# Designing a minibinder for a plant glutathione peroxidase

This site on probable glutathione peroxidase 5, from Brassicales, poses a mixed chemical problem. It is built mostly from loops, where greasy side chains sit beside positive charges and exposed backbone. A binder has to cover the hydrophobic parts while offering partners to any polar groups it takes away from water.

Target sequence: MGASSSSSVSEKSIHQFTVKDSSGKEVDLSVYQGKVLLVVNVASKCGFTESNYTQLTELYRKYKDQGFVVLAFPCNQFLSQEPGTSEEAHQFACTRFKAEYPVFQKVRVNGQNAAPVYKFLKSKKPSFLGSRIKWNFTKFLVGKDGQVIDRYGTTVSPLSIQKDIEKALAQEL

Starting minibinder, 63 residues in three helices: MTEEEIIEALEEELGDIIKHIPNKKELEAYIEELEEELEDDEDSEELKAMIKFLKIVLKKREQ

A model of the two together, with the target as the first chain:
């Protein structure tokens, strides 16, 4: 009965996408070729905010010199827990949690107007029932070649992903 | 998948998250947001199942 699945995504690498930073300036994700990425939809008013941001910052500091980057995308789709502007979300992450990694423009992650990069991520690593992002702080691990390695739900702590990050960092292009 | 299997899978994935939504009104607001999204994507079986699951959770909190 589901002959018509959600969109077919032909892109093979996250590096083929352009996003906007918190000020609205375009960022071509091809700048991250050769880097291992943890892509996370974030929110400032979630019960998981403090633990996730703290651990994301810790992971970034530990692995950044080995080519690891966190790419954070603020998203207001889960109980309106990211109500401010993209700039306010960036400032919150930087001042409260010392997020030295990129915090991009607010995006939608579900629905017809989901950011193209999220349509790509979801198509490559769907969840059990479908591809929908279920809550704040869903994580996607992306390898050096821009292919999606895995997806982790909200309750999977960033530090628990450490072994997968190390494995991805050890892979050659 | 049966409805029961879908509900069990959603409970496994979302159960801990839902425990962190302490306010009934917040849960109702989220369900309304999903229902609005469904109006734009009437064919989303995943979204329909999510809404049904959350309504079950809401009903249990009223007991």
């Amino acid at each position: 009965m589901g002959a018509s699945s959600s969109s077919s995504v032909s892109e093979k690498s996250i590096h083929q996408f352009t996003v906007k930073d918190s000020s609205g300036k375009e960022v071509d994700l091809s700048v991250y070729q050769g880097k291992v990425l943890l892509v996370v939809n974030v929110a400032s008013k979630c019960g998981f905010t403090e633990s996730n941001y703290t651990q994301l910052t810790e992971l970034y500091r530990k692995y950044k010199d080995q080519g690891f980057v966190v790419l954070a995308f603020p998203c207001n789709q889960f109980l309106s827990q990211e109500p401010g502007t993209s700039e306010e979300a960036h400032q919150f992450a930087c001042t409260r949690f010392k997020a030295e990694y990129p915090v991009f423009q607010k995006v939608r992650v579900n629905g017809q107007n989901a950011a193209p990069v999220y349509k790509f991520l979801k198509s490559k690593k769907p969840s059990f029932l479908g591809s929908r992002i279920k809550w704040n702080f869903t994580k996607f691990l992306v390898g050096k070649d821009g292919q999606v390695i895995d997806r982790y739900g909200t309750t999977v702590s960033p530090l628990s992903i450490q072994k997968d990050i190390e494995k991805a960092l050890a892979q050659e292009l | 998948m049966t409805e029961e299997e879908i509900i069990e899978a959603l409970e496994e994935e979302l159960g801990d998250i839902i425990k962190h939504i302490p306010n009934k009104k917040e849960l109702e607001a989220y369900i309304e947001e999903l229902e609005e999204e469904l109006e734009d994507d009437e064919d989303s079986e995943e979204l329909k199942a999510m809404i049904k699951f959350l309504k079950i959770v809401l009903k249990k909190r009223e007991q």

Every structure and effect described here comes from computer prediction, and none is measured.

At the start, the binder's first helix lies against target F48, F128, L129, K134, W135 and T154. Its second helix meets target F78, L79, R132 and W135, and its third faces the target loop spanning L129 to K134. Each mutant is made from the running best, initially the starting design, and compared with it.

Mutant 1. Problem: What does E46→Y do in the binder's third helix? Solution: It is predicted to impair binding. The glutamate forms a salt bridge with target K134 and hydrogen bonds to the backbone of target S131 and R132. Tyrosine rests against target L129, R132 and K134 but makes none of those bonds, which suggests that packing alone cannot replace them.

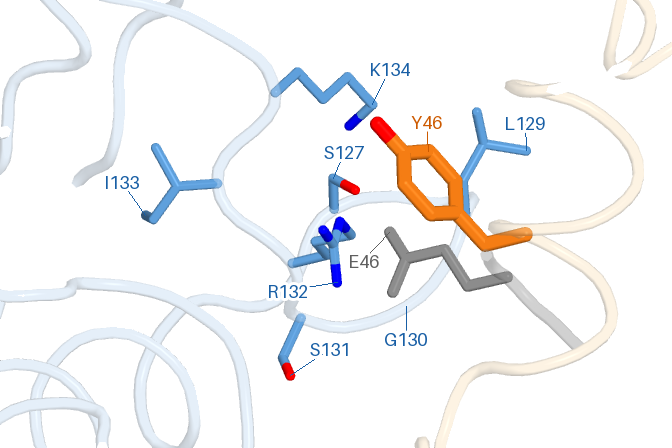
Binder E46→Y beside target L129, S131, R132 and K134, with the old side chain gray, the new one orange and target residues blue. Dashes in these pictures mark polar contacts in a single prediction; some don't hold up in repeat predictions, and the text doesn't count them.

Mutant 2. Problem: How do Y30→P and E33→D, both in the second helix, affect the complex? Solution: They are predicted to destabilize it. Binder Y30 normally covers target F78, L79 and W135, while E33 only grazes the target. The mutant cannot be placed reliably, so its contacts are unknown. Proline removes the aromatic ring and tends to disrupt helices, making it a plausible but unisolated cause.

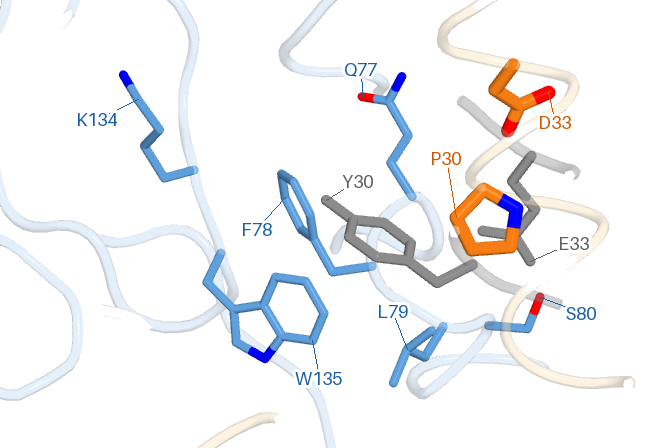
Binder Y30→P and E33→D near target Q77, F78, L79 and W135.

Mutant 3. Problem: What follows from M1→I at the binder's N-terminus and A9→M in its first helix? Solution: Predicted affinity is essentially unchanged. Both original residues touch target F128. Methionine at position 9 keeps that contact, isoleucine at position 1 finds no steady partner, and binder L10 loses target L129. The design seems to tolerate these shifts, but neither mutation is kept.

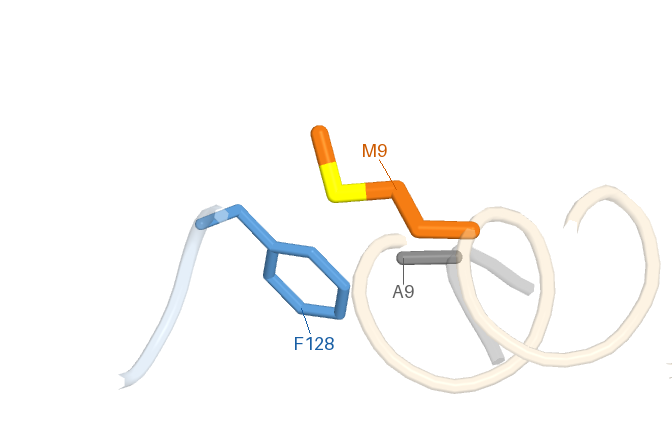
Binder A9→M next to target F128.

Mutant 4. Problem: What if E33→H in the second helix accompanies E46→Y in the third? Solution: The pair is expected to reduce affinity. No dependable bound arrangement emerges. Binder E33 has only glancing contacts to lose, whereas E46 gives up the carboxylate that bonds to target S131, R132 and K134. E46→Y is already unfavorable alone, so histidine's share remains unclear.

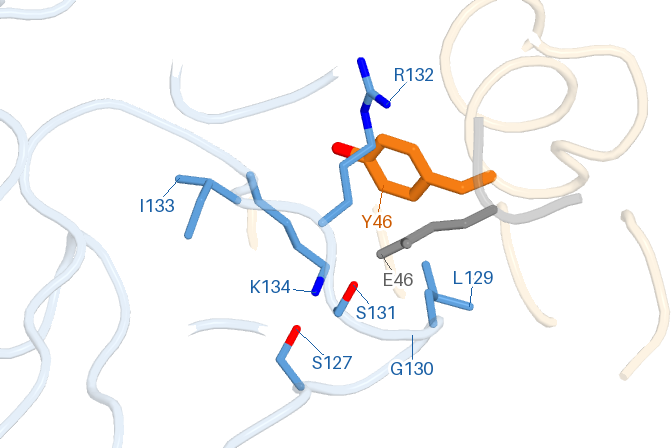
Binder E46→Y at the target loop containing S131, R132 and K134.

Mutant 5. Problem: How does the third helix respond to E46→L with L47→F? Solution: Predicted affinity decreases. Leucine at position 46 retains only the contact with target L129, while phenylalanine at 47 leans on target R132 as its predecessor does. Among other shifts, binder E37 gains a salt bridge to target R108. The lost polar bonds at position 46 probably outweigh this, though the two mutations are not separated.

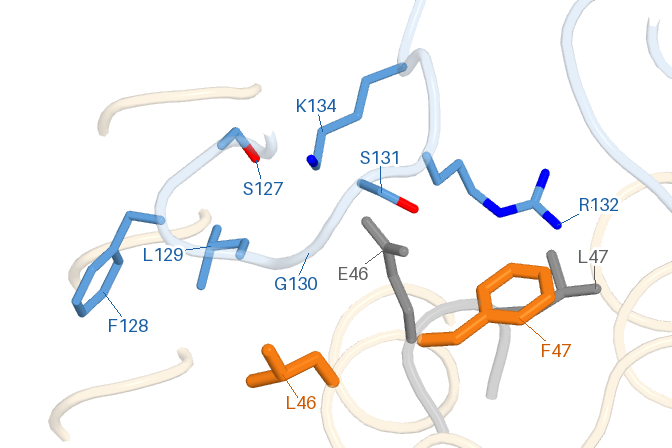
Binder E46→L and L47→F facing target L129, R132 and K134.

Mutant 6. Problem: What comes of reversing a charge in the second helix with E37→K? Solution: Predicted binding stays about the same, and the running best stands. The salt bridge to target R132 disappears, and lysine scarcely reaches that residue. Binder Y30 loses target F78 but gains a hydrogen bond to the backbone of target K134, and binder E33 settles against target L79. Such rearrangements may offset the missing bridge.

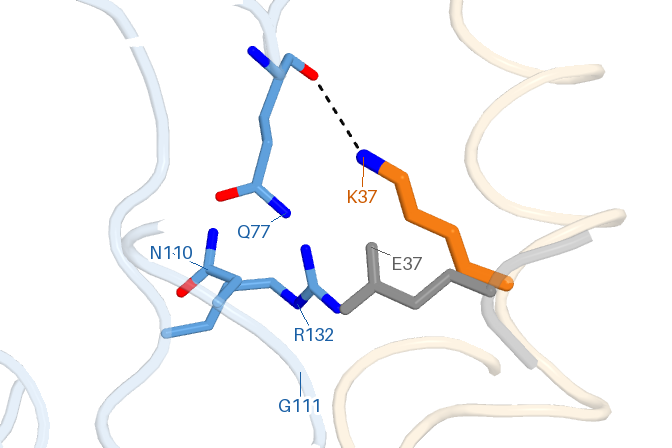
Binder E37→K near target Q77, N110, G111 and R132.

Mutant 7. Problem: What is the effect of L14→Y in the first helix and L47→Y in the third? Solution: Together they are predicted to impair binding. The tyrosines keep the leucines' partners, target K134 and R132 respectively. Binder Y30 loses target F78, but that also happens without penalty in mutant 6, so the contacts do not explain this result.

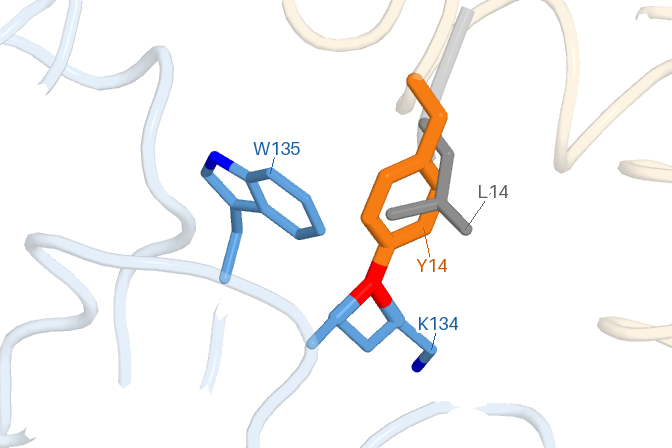
Binder L14→Y beside target K134 and W135.

Mutant 8. Problem: Does H20→V, late in the first helix, alter affinity? Solution: No appreciable change is predicted, and the mutation is set aside. Valine sits against target F48 just as histidine does, so this contact apparently needs no ring. Elsewhere, binder M50 reaches target R132, and binder Y30 trades target F78 for a hydrogen bond to the backbone of target K134.

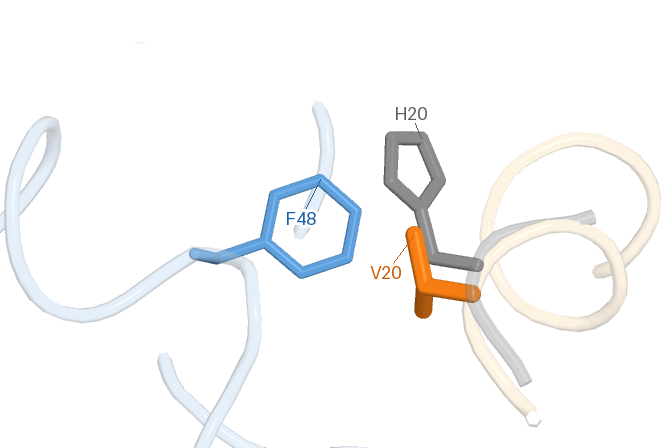
Binder H20→V next to target F48.

Mutant 9. Problem: What happens when A9→L and H20→Y enlarge two side chains in the first helix? Solution: Expected affinity holds roughly level. Leucine preserves alanine's contact with target F128, while tyrosine fails to hold histidine's contact with target F48. The effects could both be small or could cancel, and neither mutation goes forward.

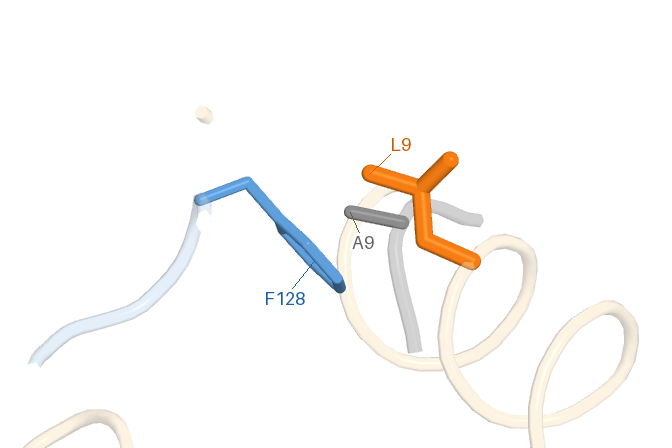
Binder A9→L alongside target F128.

Mutant 10. Problem: How does the binder fare with Y30→L in the second helix and E46→N in the third? Solution: Predicted affinity decreases sharply, and the binder's position becomes uncertain. One mutation removes the ring lying on target F78, L79 and W135, and the other removes the charge paired with target K134. Disturbing two parts of the interface at once may account for the size of the loss.

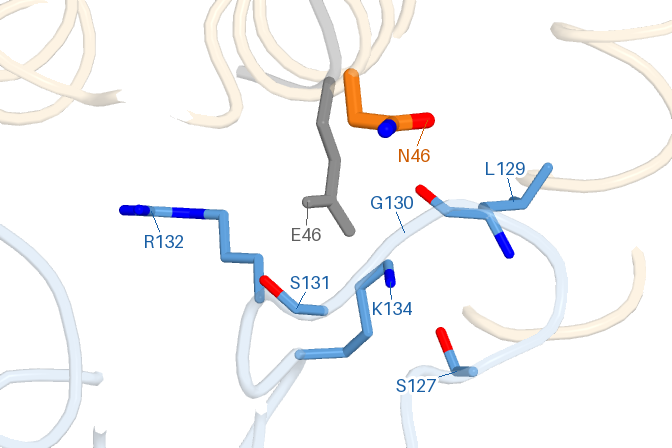
Binder E46→N by target G130, S131, R132 and K134.

Mutant 11. Problem: What does D40→F do at the end of the second helix? Solution: The complex is predicted to be about as stable as before, so D40 stays. Aspartate and phenylalanine both merely brush target Q112. A hydrophobic ring generally helps when it can bury itself against something, and this position seems to offer little opportunity.

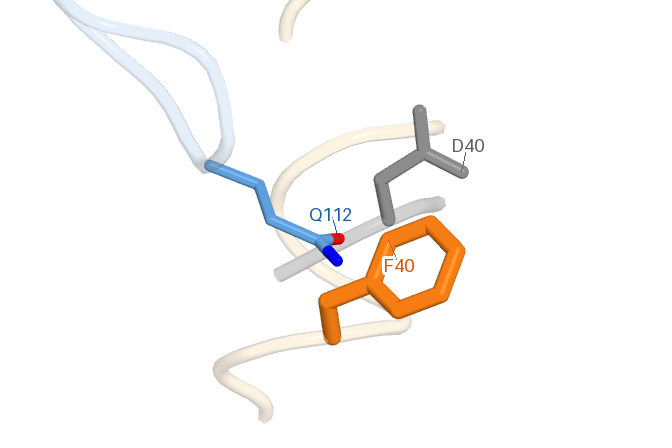
Binder D40→F near target Q112.

Mutant 12. Problem: What comes of reversing a charge in the third helix with E46→R? Solution: This is expected to reduce affinity. The mutant has no trustworthy placement, but arginine would bring a positive charge toward target R132 and K134, and it cannot accept hydrogen bonds as glutamate does. Every replacement tried here removes the carboxylate, the likeliest common cause of their predicted losses.

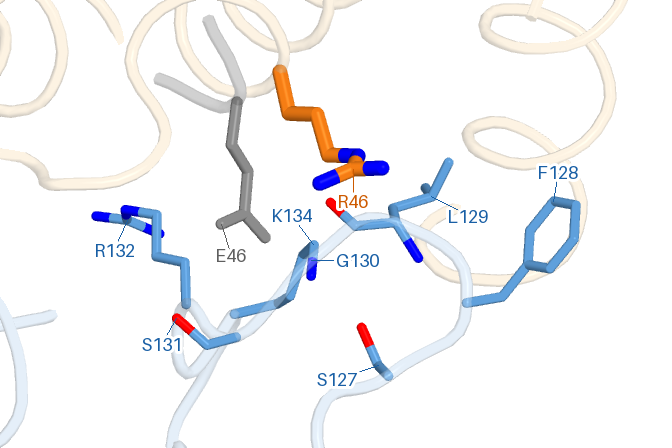
Binder E46→R facing target L129, S131, R132 and K134.

Mutant 13. Problem: What results from I21→L, in the loop after the first helix, with Y30→F in the second? Solution: The pair is predicted to improve binding and becomes the running best. Both new residues still contact target L79 and W135, though position 30 lets go of target F78. Binder E33 now lies against target L79 and hydrogen bonds to its backbone, and binder E46 adds packing against target K134. Reshaping one side chain and removing a hydroxyl from the other may allow a closer fit, but neither can be credited alone.

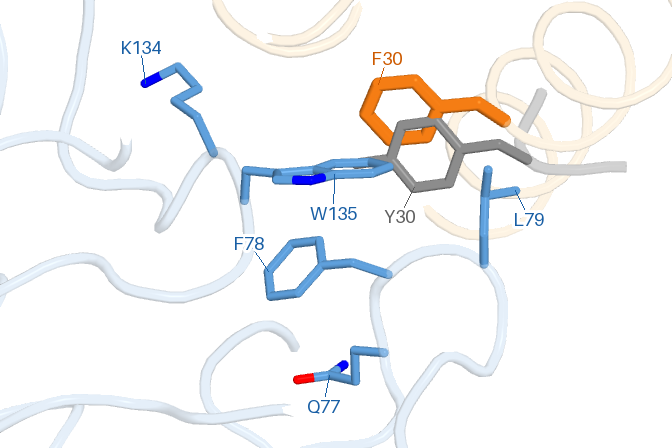
Binder Y30→F among target F78, L79, K134 and W135.

Mutant 14. Problem: How does shortening a second-helix side chain with E37→D affect the complex? Solution: It is predicted to stabilize it, and D37 joins L21 and F30 in the running best. Aspartate keeps the salt bridge to target R132, while binder E46 gains a hydrogen bond to the backbone of target G130. The same charge on a shorter, less flexible arm may seat this target loop more snugly.

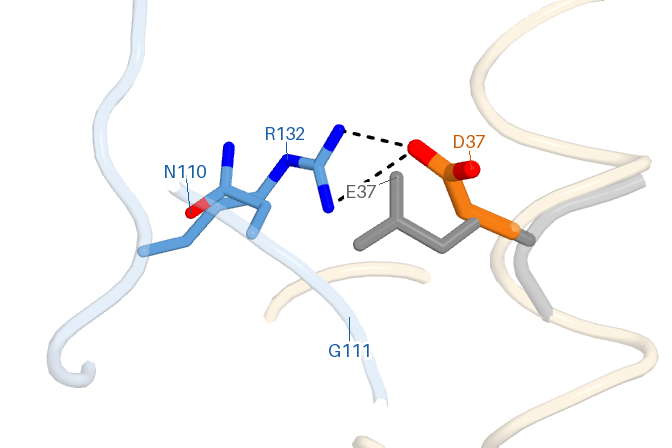
Binder E37→D beside target N110, G111 and R132.

Mutant 15. Problem: What do A9→I in the first helix and F53→Y in the third do together? Solution: They are expected to enhance affinity, and both are carried forward. Isoleucine spans target F128 and L129, where alanine reaches only F128. Binder D41 gains a salt bridge to target R132 and binder E46 a hydrogen bond to target S127, while some nearby packing is exchanged. Position 53 has no lasting target contact before or after, so isoleucine is the more obvious contributor, although tyrosine could act through the binder's fold.

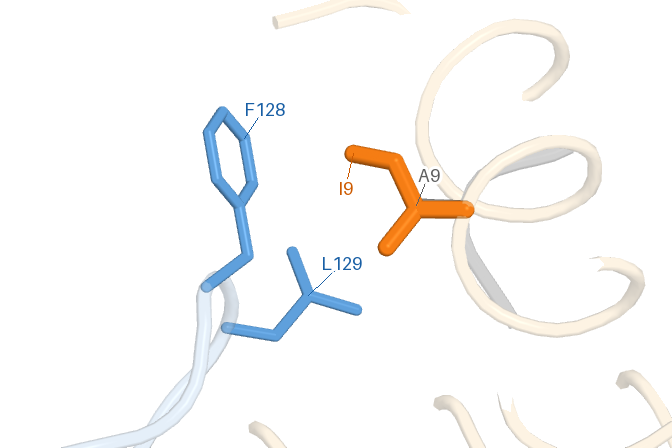
Binder A9→I next to target F128 and L129.

Mutant 16. Problem: What follows from E33→K in the second helix and D43→N in the loop after it? Solution: Predicted affinity decreases, so both are dropped. Binder E33 contacts target F78 and L79 and bonds to the latter's backbone, whereas lysine ends up near the similarly charged target R108. Asparagine loses aspartate's hydrogen bonds to target S131 and R132, and the bridge from binder D41 to target R132 also goes. Either mutation could be responsible.

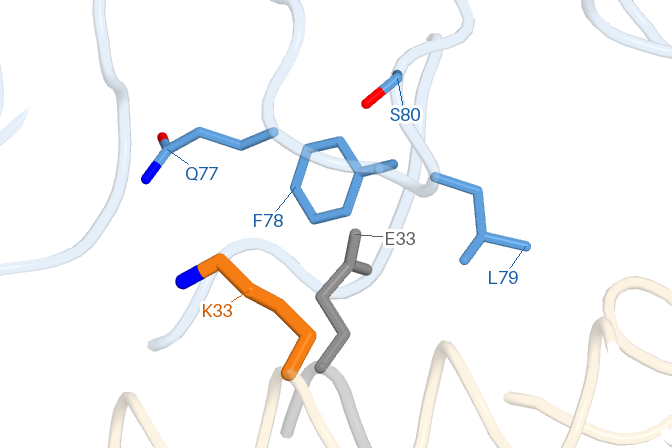
Binder E33→K near target Q77, F78, L79 and S80.

Mutant 17. Problem: What is the effect of H20→I in the first helix with E33→Y in the second? Solution: The combination is predicted to impair binding severely. Isoleucine keeps target F48 but loses target G47. Tyrosine only skims target Q77, giving up glutamate's contacts with target F78 and L79, including the backbone bond. Since valine is tolerated at position 20 in an earlier background, suspicion falls mainly on position 33, without proof.

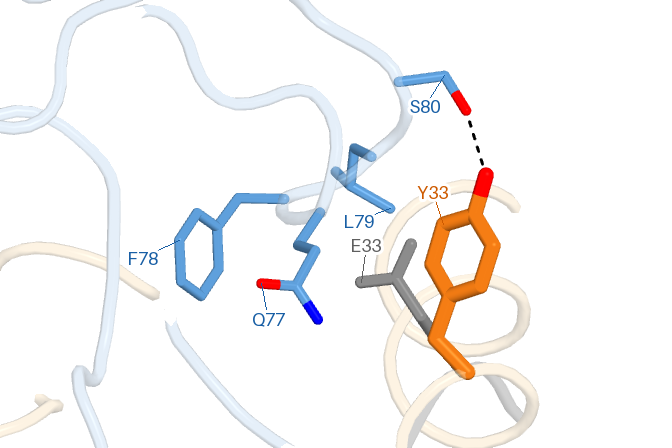
Binder E33→Y beside target Q77, F78, L79 and S80.

The best design overall is mutant 15, which carries A9→I, I21→L, Y30→F, E37→D and F53→Y. It is predicted to bind far better than the starting design, and its interface is modelled with confidence.

Final sequence: MTEEEIIEILEEELGDIIKHLPNKKELEAFIEELEEDLEDDEDSEELKAMIKYLKIVLKKREQ

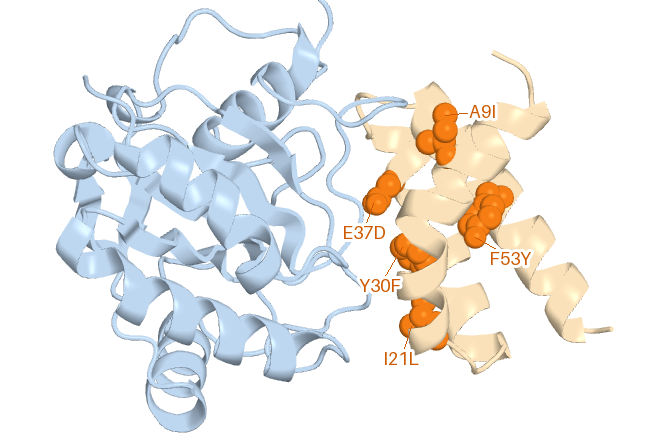
The whole final complex, with the target pale blue, the binder pale orange and side chains that differ from the start shown as orange spheres.

What does this target want from a binder? The predictions favor acidic side chains around the target loop from S127 to K134. Binder E46 has the strongest support, pairing with target K134 while hydrogen bonding to target S127 and the loop backbone. Binder D37 and D41 pair with target R132, with aspartate preferred over glutamate at 37, and binder D43 bonds to target S131 and R132. On another loop, the backbone of target L79 takes a hydrogen bond from binder E33.

Around these polar contacts, the predictions favor well-fitted hydrophobic side chains. Binder I6, I9 and L10 cover target L129, with I9 also reaching F128, while binder I17, L21 and F30 gather on target W135. Binder L14, L47 and M50 lie along target R132 and K134. Binder positions 1, 20 and 40 appear more forgiving.

The changes to avoid, on these predictions, are replacing E46 and, with less certainty because they come in pairs, removing the ring at 30, giving up the acids at 33 and 43, or placing tyrosines at 14 and 47. The favored mutations all preserve charge and make modest adjustments to shape.